How can a binder grip a site that is greasy in one place and polar in the next? On this target, an SGNH hydrolase-type esterase domain-containing protein from Bacteroidota, helices present leucine and isoleucine side chains beside a loop rich in charges and hydrogen-bonding groups. Covering hydrophobic surface is generally favorable, but a polar group that loses its water needs a new partner.

Target sequence, possibly one domain of the protein: MLVRFREDVINLKPKAVVILAGTNDIAENTGSYDPDFTFGNITSMVKLAQANNIKVVLASVLPASAFRWRTSVQDVPNKIMQLNERLKNYAREQKLVYLDYHSALKNDQNGLSEDMAPDGVHPTPAAYKIMASLAQEALRKVLK

Starting binder, a nanobody of 112 residues: EVQLVESGGGLVQAGGSLRLSCVASGITLSGRFMAWYRQPPGNERDWVATILNAGTFYADSVKGRFTVSRDNAKNTLYLQMNSLEPEDTATYYCWDNRKNIWGQGTLVTVSS

Structure prediction before any mutation:
């Protein structure tokens, strides 16, 4: 994530960015999940964007109850909620707009329902429309 | 223990209007992520409209004609359907995201 952030975001010189990251880390798609390393990478992306005069919206990691392709990863809702608590606190301390997808979209299992994400992870077009509208409202707050 | 009960369906001529109701019990609707879906005869269930704290959202096919709303005092979700066309013929379902609970549906038939 951080390795490509300069090429994919900074060099495009946008006025603002929404940072939504952490799912791949918790799913262990890139190795064992280290919460401090993942949090550090996310905050480093925030600082890099700010150093380049890019406004930042920090988003919570989306709800997920499990990862079907890597069932050895357990305690998924709690790992997501623990990272989100750290992200929320960081956003408060740094006076960032926090886009709380997790609270807006979660079901009682702290995941996404099938109608929001058939595989529990990848949102439907309807879910993406809702997410895009929430992101647009958050971006208005930073682009004033 | 949680129930959603749709009503207000029926036969209506094209161009007409209809208001569907979804009465909830076992949950309080205020602030909840709720939606309407519909299933046309012989087809898969399609998303129609969503209401949550941040606002209301619509499928392109119904935008401008349908309005989702709720009355917290009556614990009821509504779908106001205007300018109905035969393509709107379907069984309409109310859905609660948090509990993943569906109603039994109410049939809407739009005649030409």
């Amino acid at each position: 994530m951080l390795v490509r952030f300069r090429e994919d975001v900074i060099n495009l010189k946008p006025k603002a960015v929404v940072i939504l990251a952490g799912t791949n880390d918790i799913a262990e798609n890139t190795g064992s999940y280290d919460p401090d390393f993942t949090f550090g990478n996310i905050t480093s992306m925030v600082k890099l964007a700010q150093a380049n005069n890019i406004k930042v919206v920090l988003a919570s990691v989306l709800p997920a109850s499990a990862f079907r392709w890597r069932t050895s990863v357990q305690d998924v809702p709690n790992k997501i909620m623990q990272l989100n608590e750290r992200l929320k606190n960081y956003a408060r301390e740094q006076k960032l707009v926090y886009l709380d997808y997790h609270s807006a979209l979660k079901n009682d299992q702290n995941g996404l329902s099938e109608d929001m994400a058939p595989d529990g992870v990848h949102p439907t077009p309807a879910a993406y429309k809702i997410m895009a509208s929430l992101a647009q409202e958050a971006l208005r707050k930073v682009l004033k | 223990e949680v129930q959603l009960v749709e009503s207000g369906g029926g036969l209506v001529q094209a161009g007409g209007s209809l208001r569907l109701s979804c009465v909830a019990s076992g949950i309080t609707l205020s602030g909840r992520f709720m939606a309407w879906y519909r299933q046309p005869p012989g087809n898969e269930r399609d998303w129609v409209a969503t209401i949550l704290n941040a606002g209301t959202f619509y499928a392109d096919s119904v935008k401008g004609r349908f309005t989702v709303s709720r009355d917290n005092a009556k614990n009821t979700l509504y779908l106001q359907m205007n300018s109905l066309e035969p393509e709107d013929t379907a069984t309409y379902y109310c859905w609660d995201n948090r509990k993943n609970i569906w109603g039994q549906g109410t049939l809407v038939t739009v005649s030409s």

Every structure and binding effect here is a computational prediction, not a measurement. Residues are numbered sequentially along each chain, without an antibody numbering scheme.

At the start, binder F33 in CDR1 and T50, L52 and F57 in CDR2 gather around target I130. CDR3 meets the target's loop, including D108 and S113. The framework also takes part, with binder W47 resting against target A126 and K129. Each round changes the incumbent, the best design so far.

## Round 1: F33V and R98H

Problem: Would F33V with R98H disrupt binding to the target?

Solution: Yes, predicted binding is severely disrupted. Binder F33 lies against target L105, M116 and I130, while R98 in CDR3 holds target D108 through a salt bridge and a hydrogen bond between backbones. The variant has no reliable placement. Valine may be too small to span the hydrophobic patch, but the two changes cannot be judged separately.

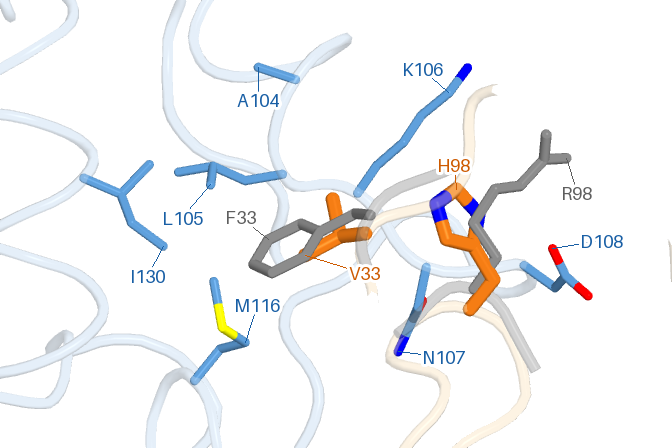
R98H and F33V near target L105, D108, M116 and I130, with old side chains gray, new ones orange and target residues blue. Each close-up shows one of several predicted models, with close polar atoms joined by dashes; the discussion ignores those that don't recur across predictions.

## Round 2: N100L

Problem: What does N100L do to affinity for the target?

Solution: It lowers predicted affinity sharply. Binder N100 in CDR3 only grazes target S113 and D115, yet with leucine no convincing complex emerges. Such light contact does not explain so large a loss, though a greasy side chain plausibly suits those polar neighbors poorly.

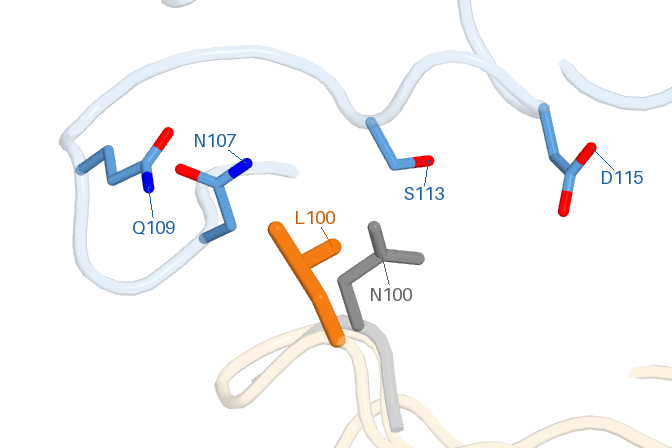
N100L with target N107, Q109, S113 and D115.

## Round 3: T50Q

Problem: How does T50Q look for binding?

Solution: Poor; modelled binding deteriorates greatly. Binder T50 sits against target I130, and the glutamine variant cannot be placed with confidence. A longer side chain ending in an amide probably fits badly against this hydrocarbon surface. The starting design remains the incumbent.

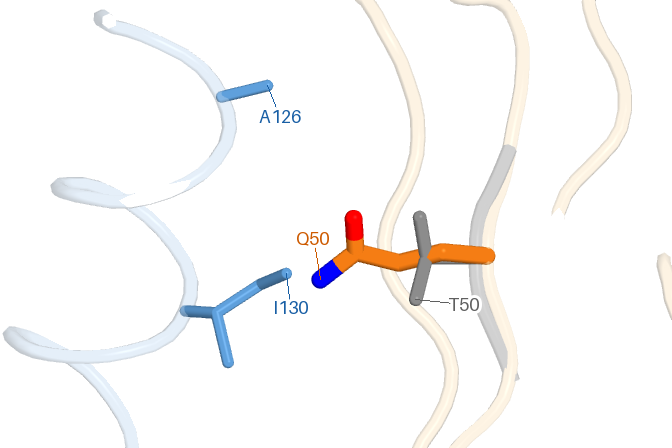
T50Q, laid onto the earlier design's pose, beside target A126 and I130.

## Round 4: R98N

Problem: Would R98N disrupt binding?

Solution: No, it enhances predicted binding and is carried forward. Binder N98 keeps the backbone hydrogen bond to target D108 and trades the salt bridge for another hydrogen bond and close packing. A short amide may suit this aspartate better than a long, flexible arginine does here. Elsewhere, binder F57 gains target L134, while binder F33 and K99 stop packing against target I130 and D108, respectively.

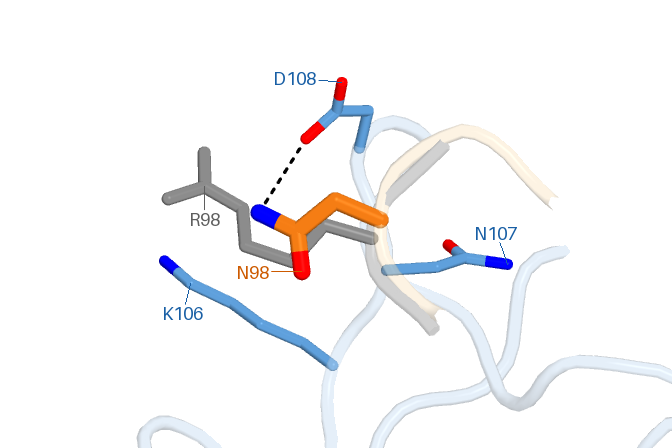
R98N beside target K106, N107 and D108.

## Round 5: R32L and N98H

Problem: What do R32L and N98H do to affinity?

Solution: They lower computed affinity by a wide margin. Binder position 32 in CDR1 makes no lasting target contact with either side chain. H98 keeps the backbone bond and packing with target D108 but lacks the additional hydrogen bond. Binder F57 loses target L134, while F33 gains target I130 and W95 gains target M116. These mixed shifts do not clearly explain the drop.

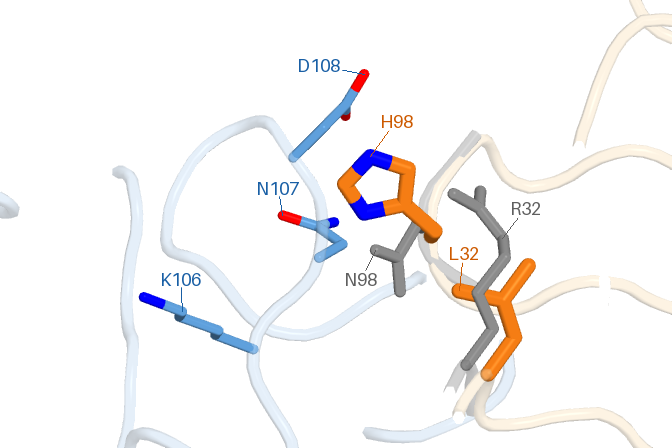
N98H and R32L, shown with target K106, N107 and D108.

## Round 6: F33T and N98L

Problem: How does F33T with N98L look for binding?

Solution: Poor; predicted binding is far weaker, with no dependable bound arrangement. Threonine replaces the ring that covers target L105 and M116, and leucine's side chain cannot hydrogen-bond to target D108. Both rounds that shrink binder F33 go badly, which suggests that the ring matters, although both also alter position 98.

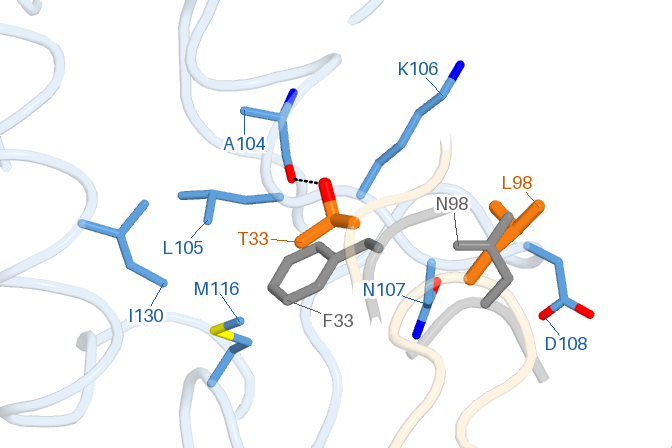
N98L and F33T with target L105, D108, M116 and I130.

## Round 7: L52V and N98Q

Problem: Would L52V with N98Q disrupt binding?

Solution: Yes, modelled binding is badly disrupted. In this incumbent, binder L52 touches target A104 and N98 engages target D108. Valine shortens the first side chain and glutamine lengthens the second, so either could spoil the fit. The variant's position is too uncertain to say which.

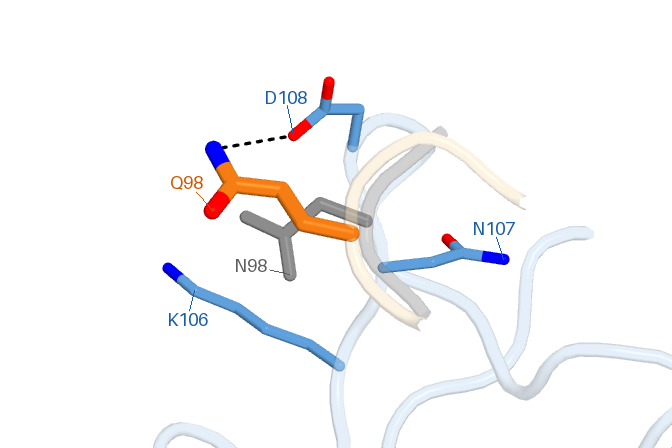
N98Q near target K106, N107 and D108.

## Round 8: F57V and Y58W

Problem: What do F57V and Y58W do to affinity?

Solution: They raise predicted affinity, and both join the incumbent. Binder F57 covers target I130, S133 and L134, whereas the smaller V57 meets target K129 and I130. Binder position 58 only brushes target K129 with either ring. Binder L52 now reaches target L134 and F33 regains target I130, though N98 keeps only its backbone bond to target D108. The hydrophobic patch may settle together better, but neither change can take sole credit.

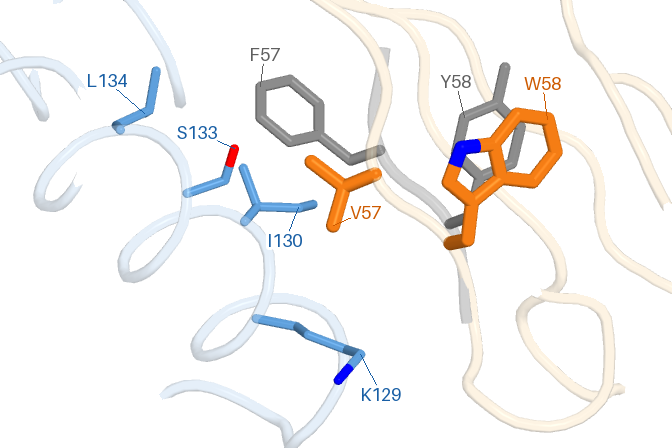
F57V and Y58W with target K129, I130, S133 and L134.

## Round 9: N98H

Problem: How does N98H alone look for binding?

Solution: Unremarkable, with predicted binding about unchanged, so N98 stays. Both residues make the same backbone hydrogen bond to target D108, which needs no particular side chain. This casts suspicion on F33V and R32L, histidine's companions in rounds 1 and 5, although the incumbents differ.

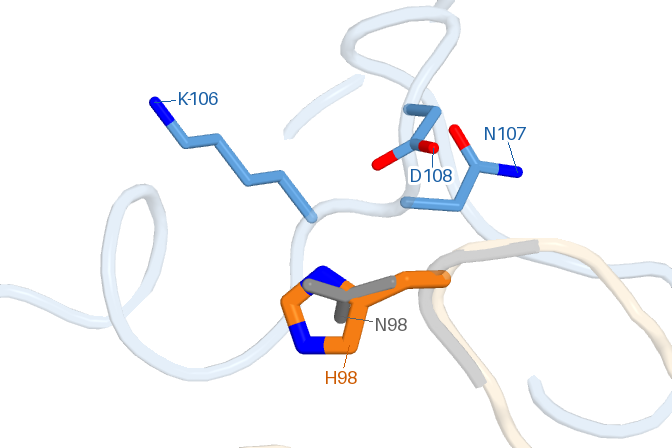
N98H beside target K106, N107 and D108.

## Round 10: A54R

Problem: Would A54R disrupt binding?

Solution: Yes, binding is predicted to weaken. Binder A54 in CDR2 skims target L134, while arginine brings a positive charge close to target K141. Repulsion is the likely cost, and a new contact between binder V57 and target S133 does not make up for it.

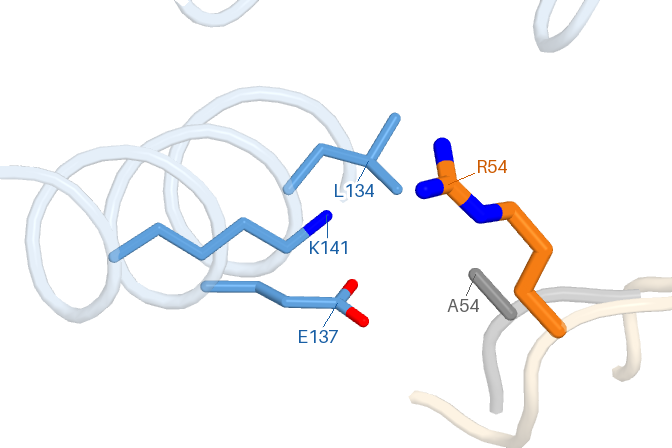
A54R with target L134, E137 and K141.

## Round 11: N97I

Problem: What does N97I do to affinity?

Solution: It lowers expected affinity steeply. Binder N97 in CDR3 hydrogen-bonds to target S113 and to the backbone of target L105 and K106. Isoleucine's side chain can neither donate nor accept such bonds, and the variant finds no credible placement. The amide appears to anchor CDR3 to the target.

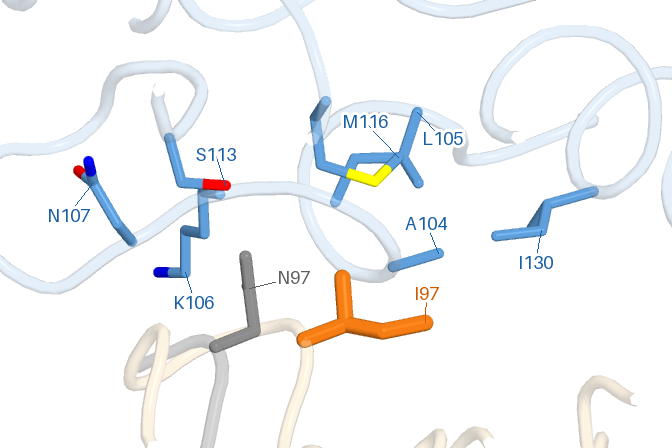
N97I among target L105, K106, S113 and M116.

## Round 12: A54I and N97Q

Problem: How does A54I with N97Q look for binding?

Solution: Poor; computed binding deteriorates severely, leaving no trustworthy complex. Glutamine keeps the amide, but its extra carbon may misalign the bonds to target L105, K106 and S113. A54I also adds bulk near target L134, so the blame cannot be assigned to length alone.

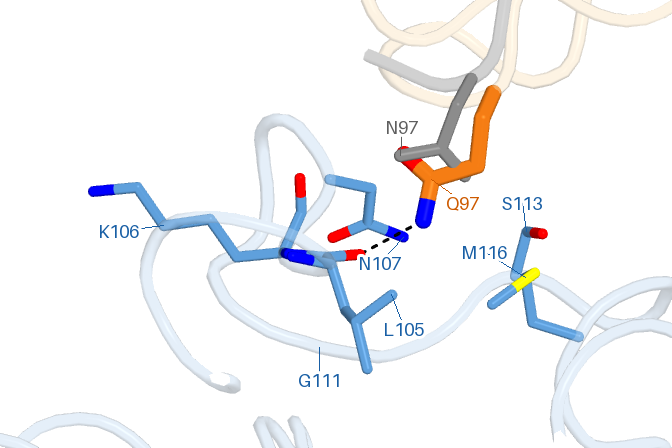
N97Q with target L105, K106, N107 and S113.

## Round 13: N98R

Problem: Would N98R disrupt binding?

Solution: No, predicted binding looks undisturbed, and the incumbent keeps N98. Arginine retains the backbone bond to target D108, and both it and binder K99 gain packing against that residue. Asparagine's advantage in round 4 thus seems to depend on context, perhaps because its additional hydrogen bond is already gone.

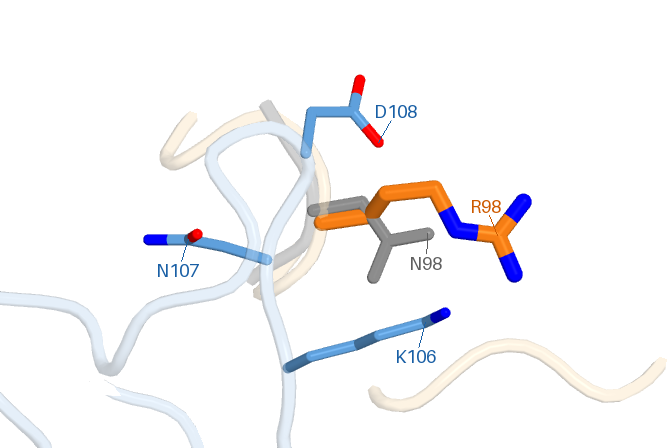
N98R near target K106, N107 and D108.

## Round 14: A54G and V57G

Problem: What do A54G and V57G do to affinity?

Solution: They lower modelled affinity greatly. Binder position 54 still skims target L134, but G57 loses valine's contacts with target K129 and I130. Binder L52 gains target I130 and T56 gains a backbone hydrogen bond with target S133, without rescuing the design. Lost packing may be responsible, and two glycines may also loosen CDR2.

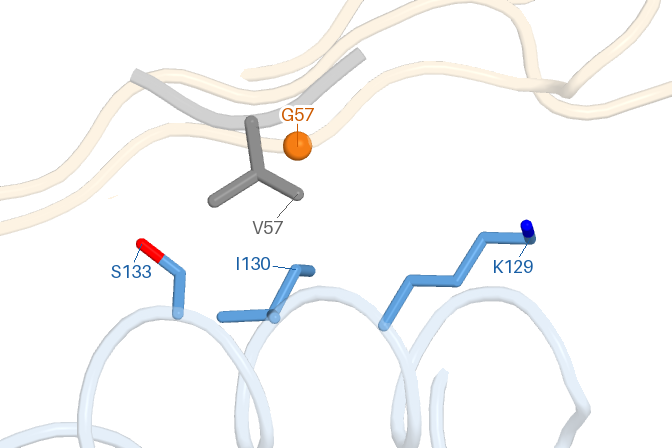
V57G beside target K129, I130 and S133.

## Round 15: L52Q and N98F

Problem: How does L52Q with N98F look for binding?

Solution: Poor; predicted binding falls a long way. Binder L52 rests on target L134, whereas Q52 makes only glancing contact with target A104, I130 and L134. F98 keeps the backbone bond and lies against target N107 and D108. A polar glutamine on the hydrophobic patch is the likelier cause, though it is not tested alone.

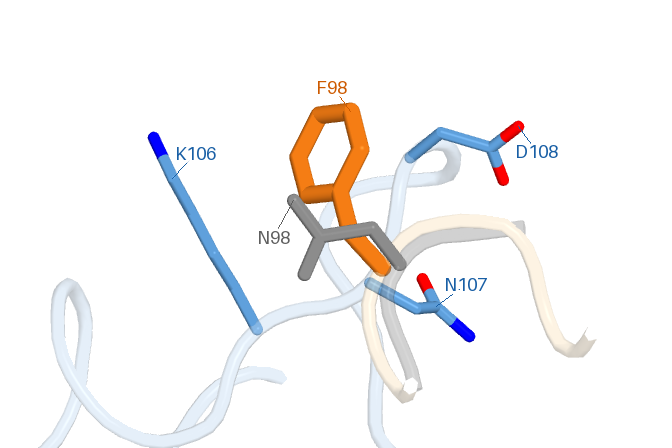
N98F with target K106, N107 and D108.

## Round 16: L52I and N97I

Problem: Would L52I with N97I disrupt binding?

Solution: Yes, computed binding suffers heavily, and the variant has no well-defined position. N97I again removes the amide that bonds to target L105, K106 and S113. Since that change alone is very damaging in round 11, little can be learned about isoleucine in place of binder L52 against target L134.

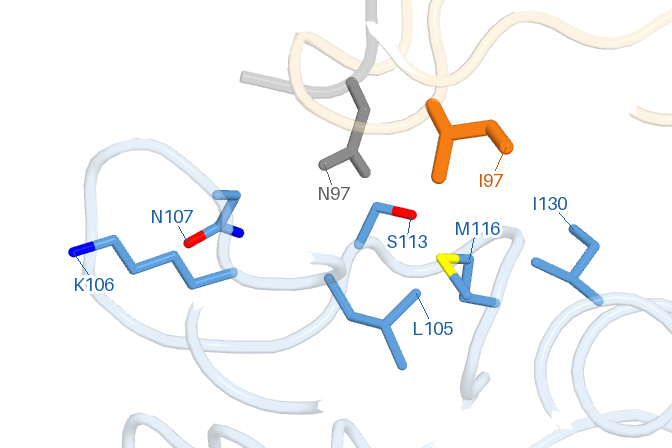
N97I near target L105, K106, S113 and I130.

## Round 17: T50V and N98H

Problem: What do T50V and N98H do to affinity?

Solution: They raise predicted affinity, and both are kept. V50 still meets target I130, with a methyl replacing threonine's hydroxyl. H98 adds a hydrogen bond to target D108 alongside the backbone one. In the binder's framework, D46 gains a salt bridge with target K129, while W47 bonds to the backbone of target A126 and reaches target I130. Binder F33 and V57 lose target I130, and V57 also loses target K129. Because N98H alone is neutral on the same incumbent, T50V probably drives the gain, alone or with histidine, by offering a greasier surface of similar size.

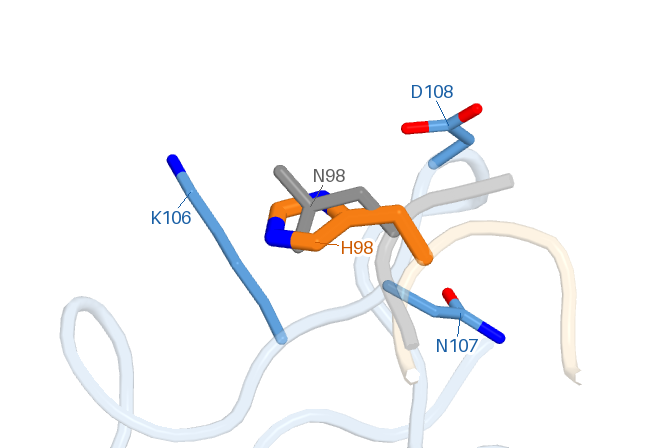
N98H alongside target K106, N107 and D108.

## What this target wants

The best design comes from round 17 and carries T50V, F57V, Y58W and R98H relative to the start. Its predicted binding is far better than the starting design's, with moderate confidence in the modelled interface.

Final sequence: EVQLVESGGGLVQAGGSLRLSCVASGITLSGRFMAWYRQPPGNERDWVAVILNAGTVWADSVKGRFTVSRDNAKNTLYLQMNSLEPEDTATYYCWDNHKNIWGQGTLVTVSS

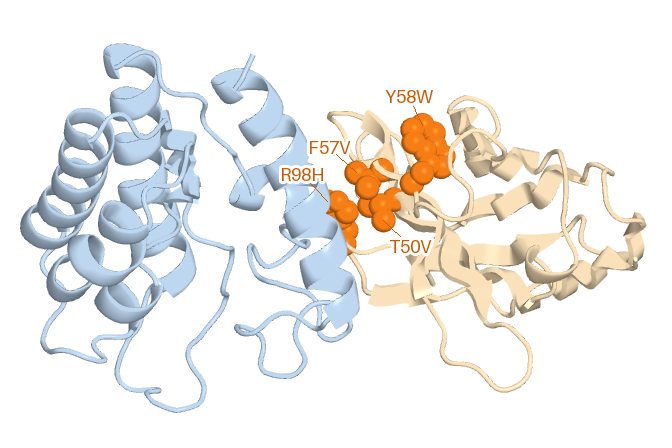
The final complex, with the target pale blue, the binder pale orange and side chains that differ from the start as orange spheres.

On the hydrophobic patch, the predictions favor nonpolar side chains of suitable size: binder F33 over target L105 and M116, V50 against target I130, and L52 against target L134. Binder V57, which ends up against target S133, is favored together with W58. In the framework, binder W47 and D46 hold the target helix around K129.

Along the target's loop, the predictions favor polar partners, above all asparagine at binder position 97. Binder K99 pairs with target D108, while N100 and W102 hydrogen-bond to target D115. Binder position 98 bonds through its backbone and accepts asparagine, histidine or arginine.

The predictions argue against leucine at binder position 100, isoleucine at 97, glutamine at 50, and a positive charge at 54 near target K141. On the weaker evidence of paired changes, they also discourage shrinking F33, replacing R32 or L52, lengthening N97, and putting glycines at 54 and 57.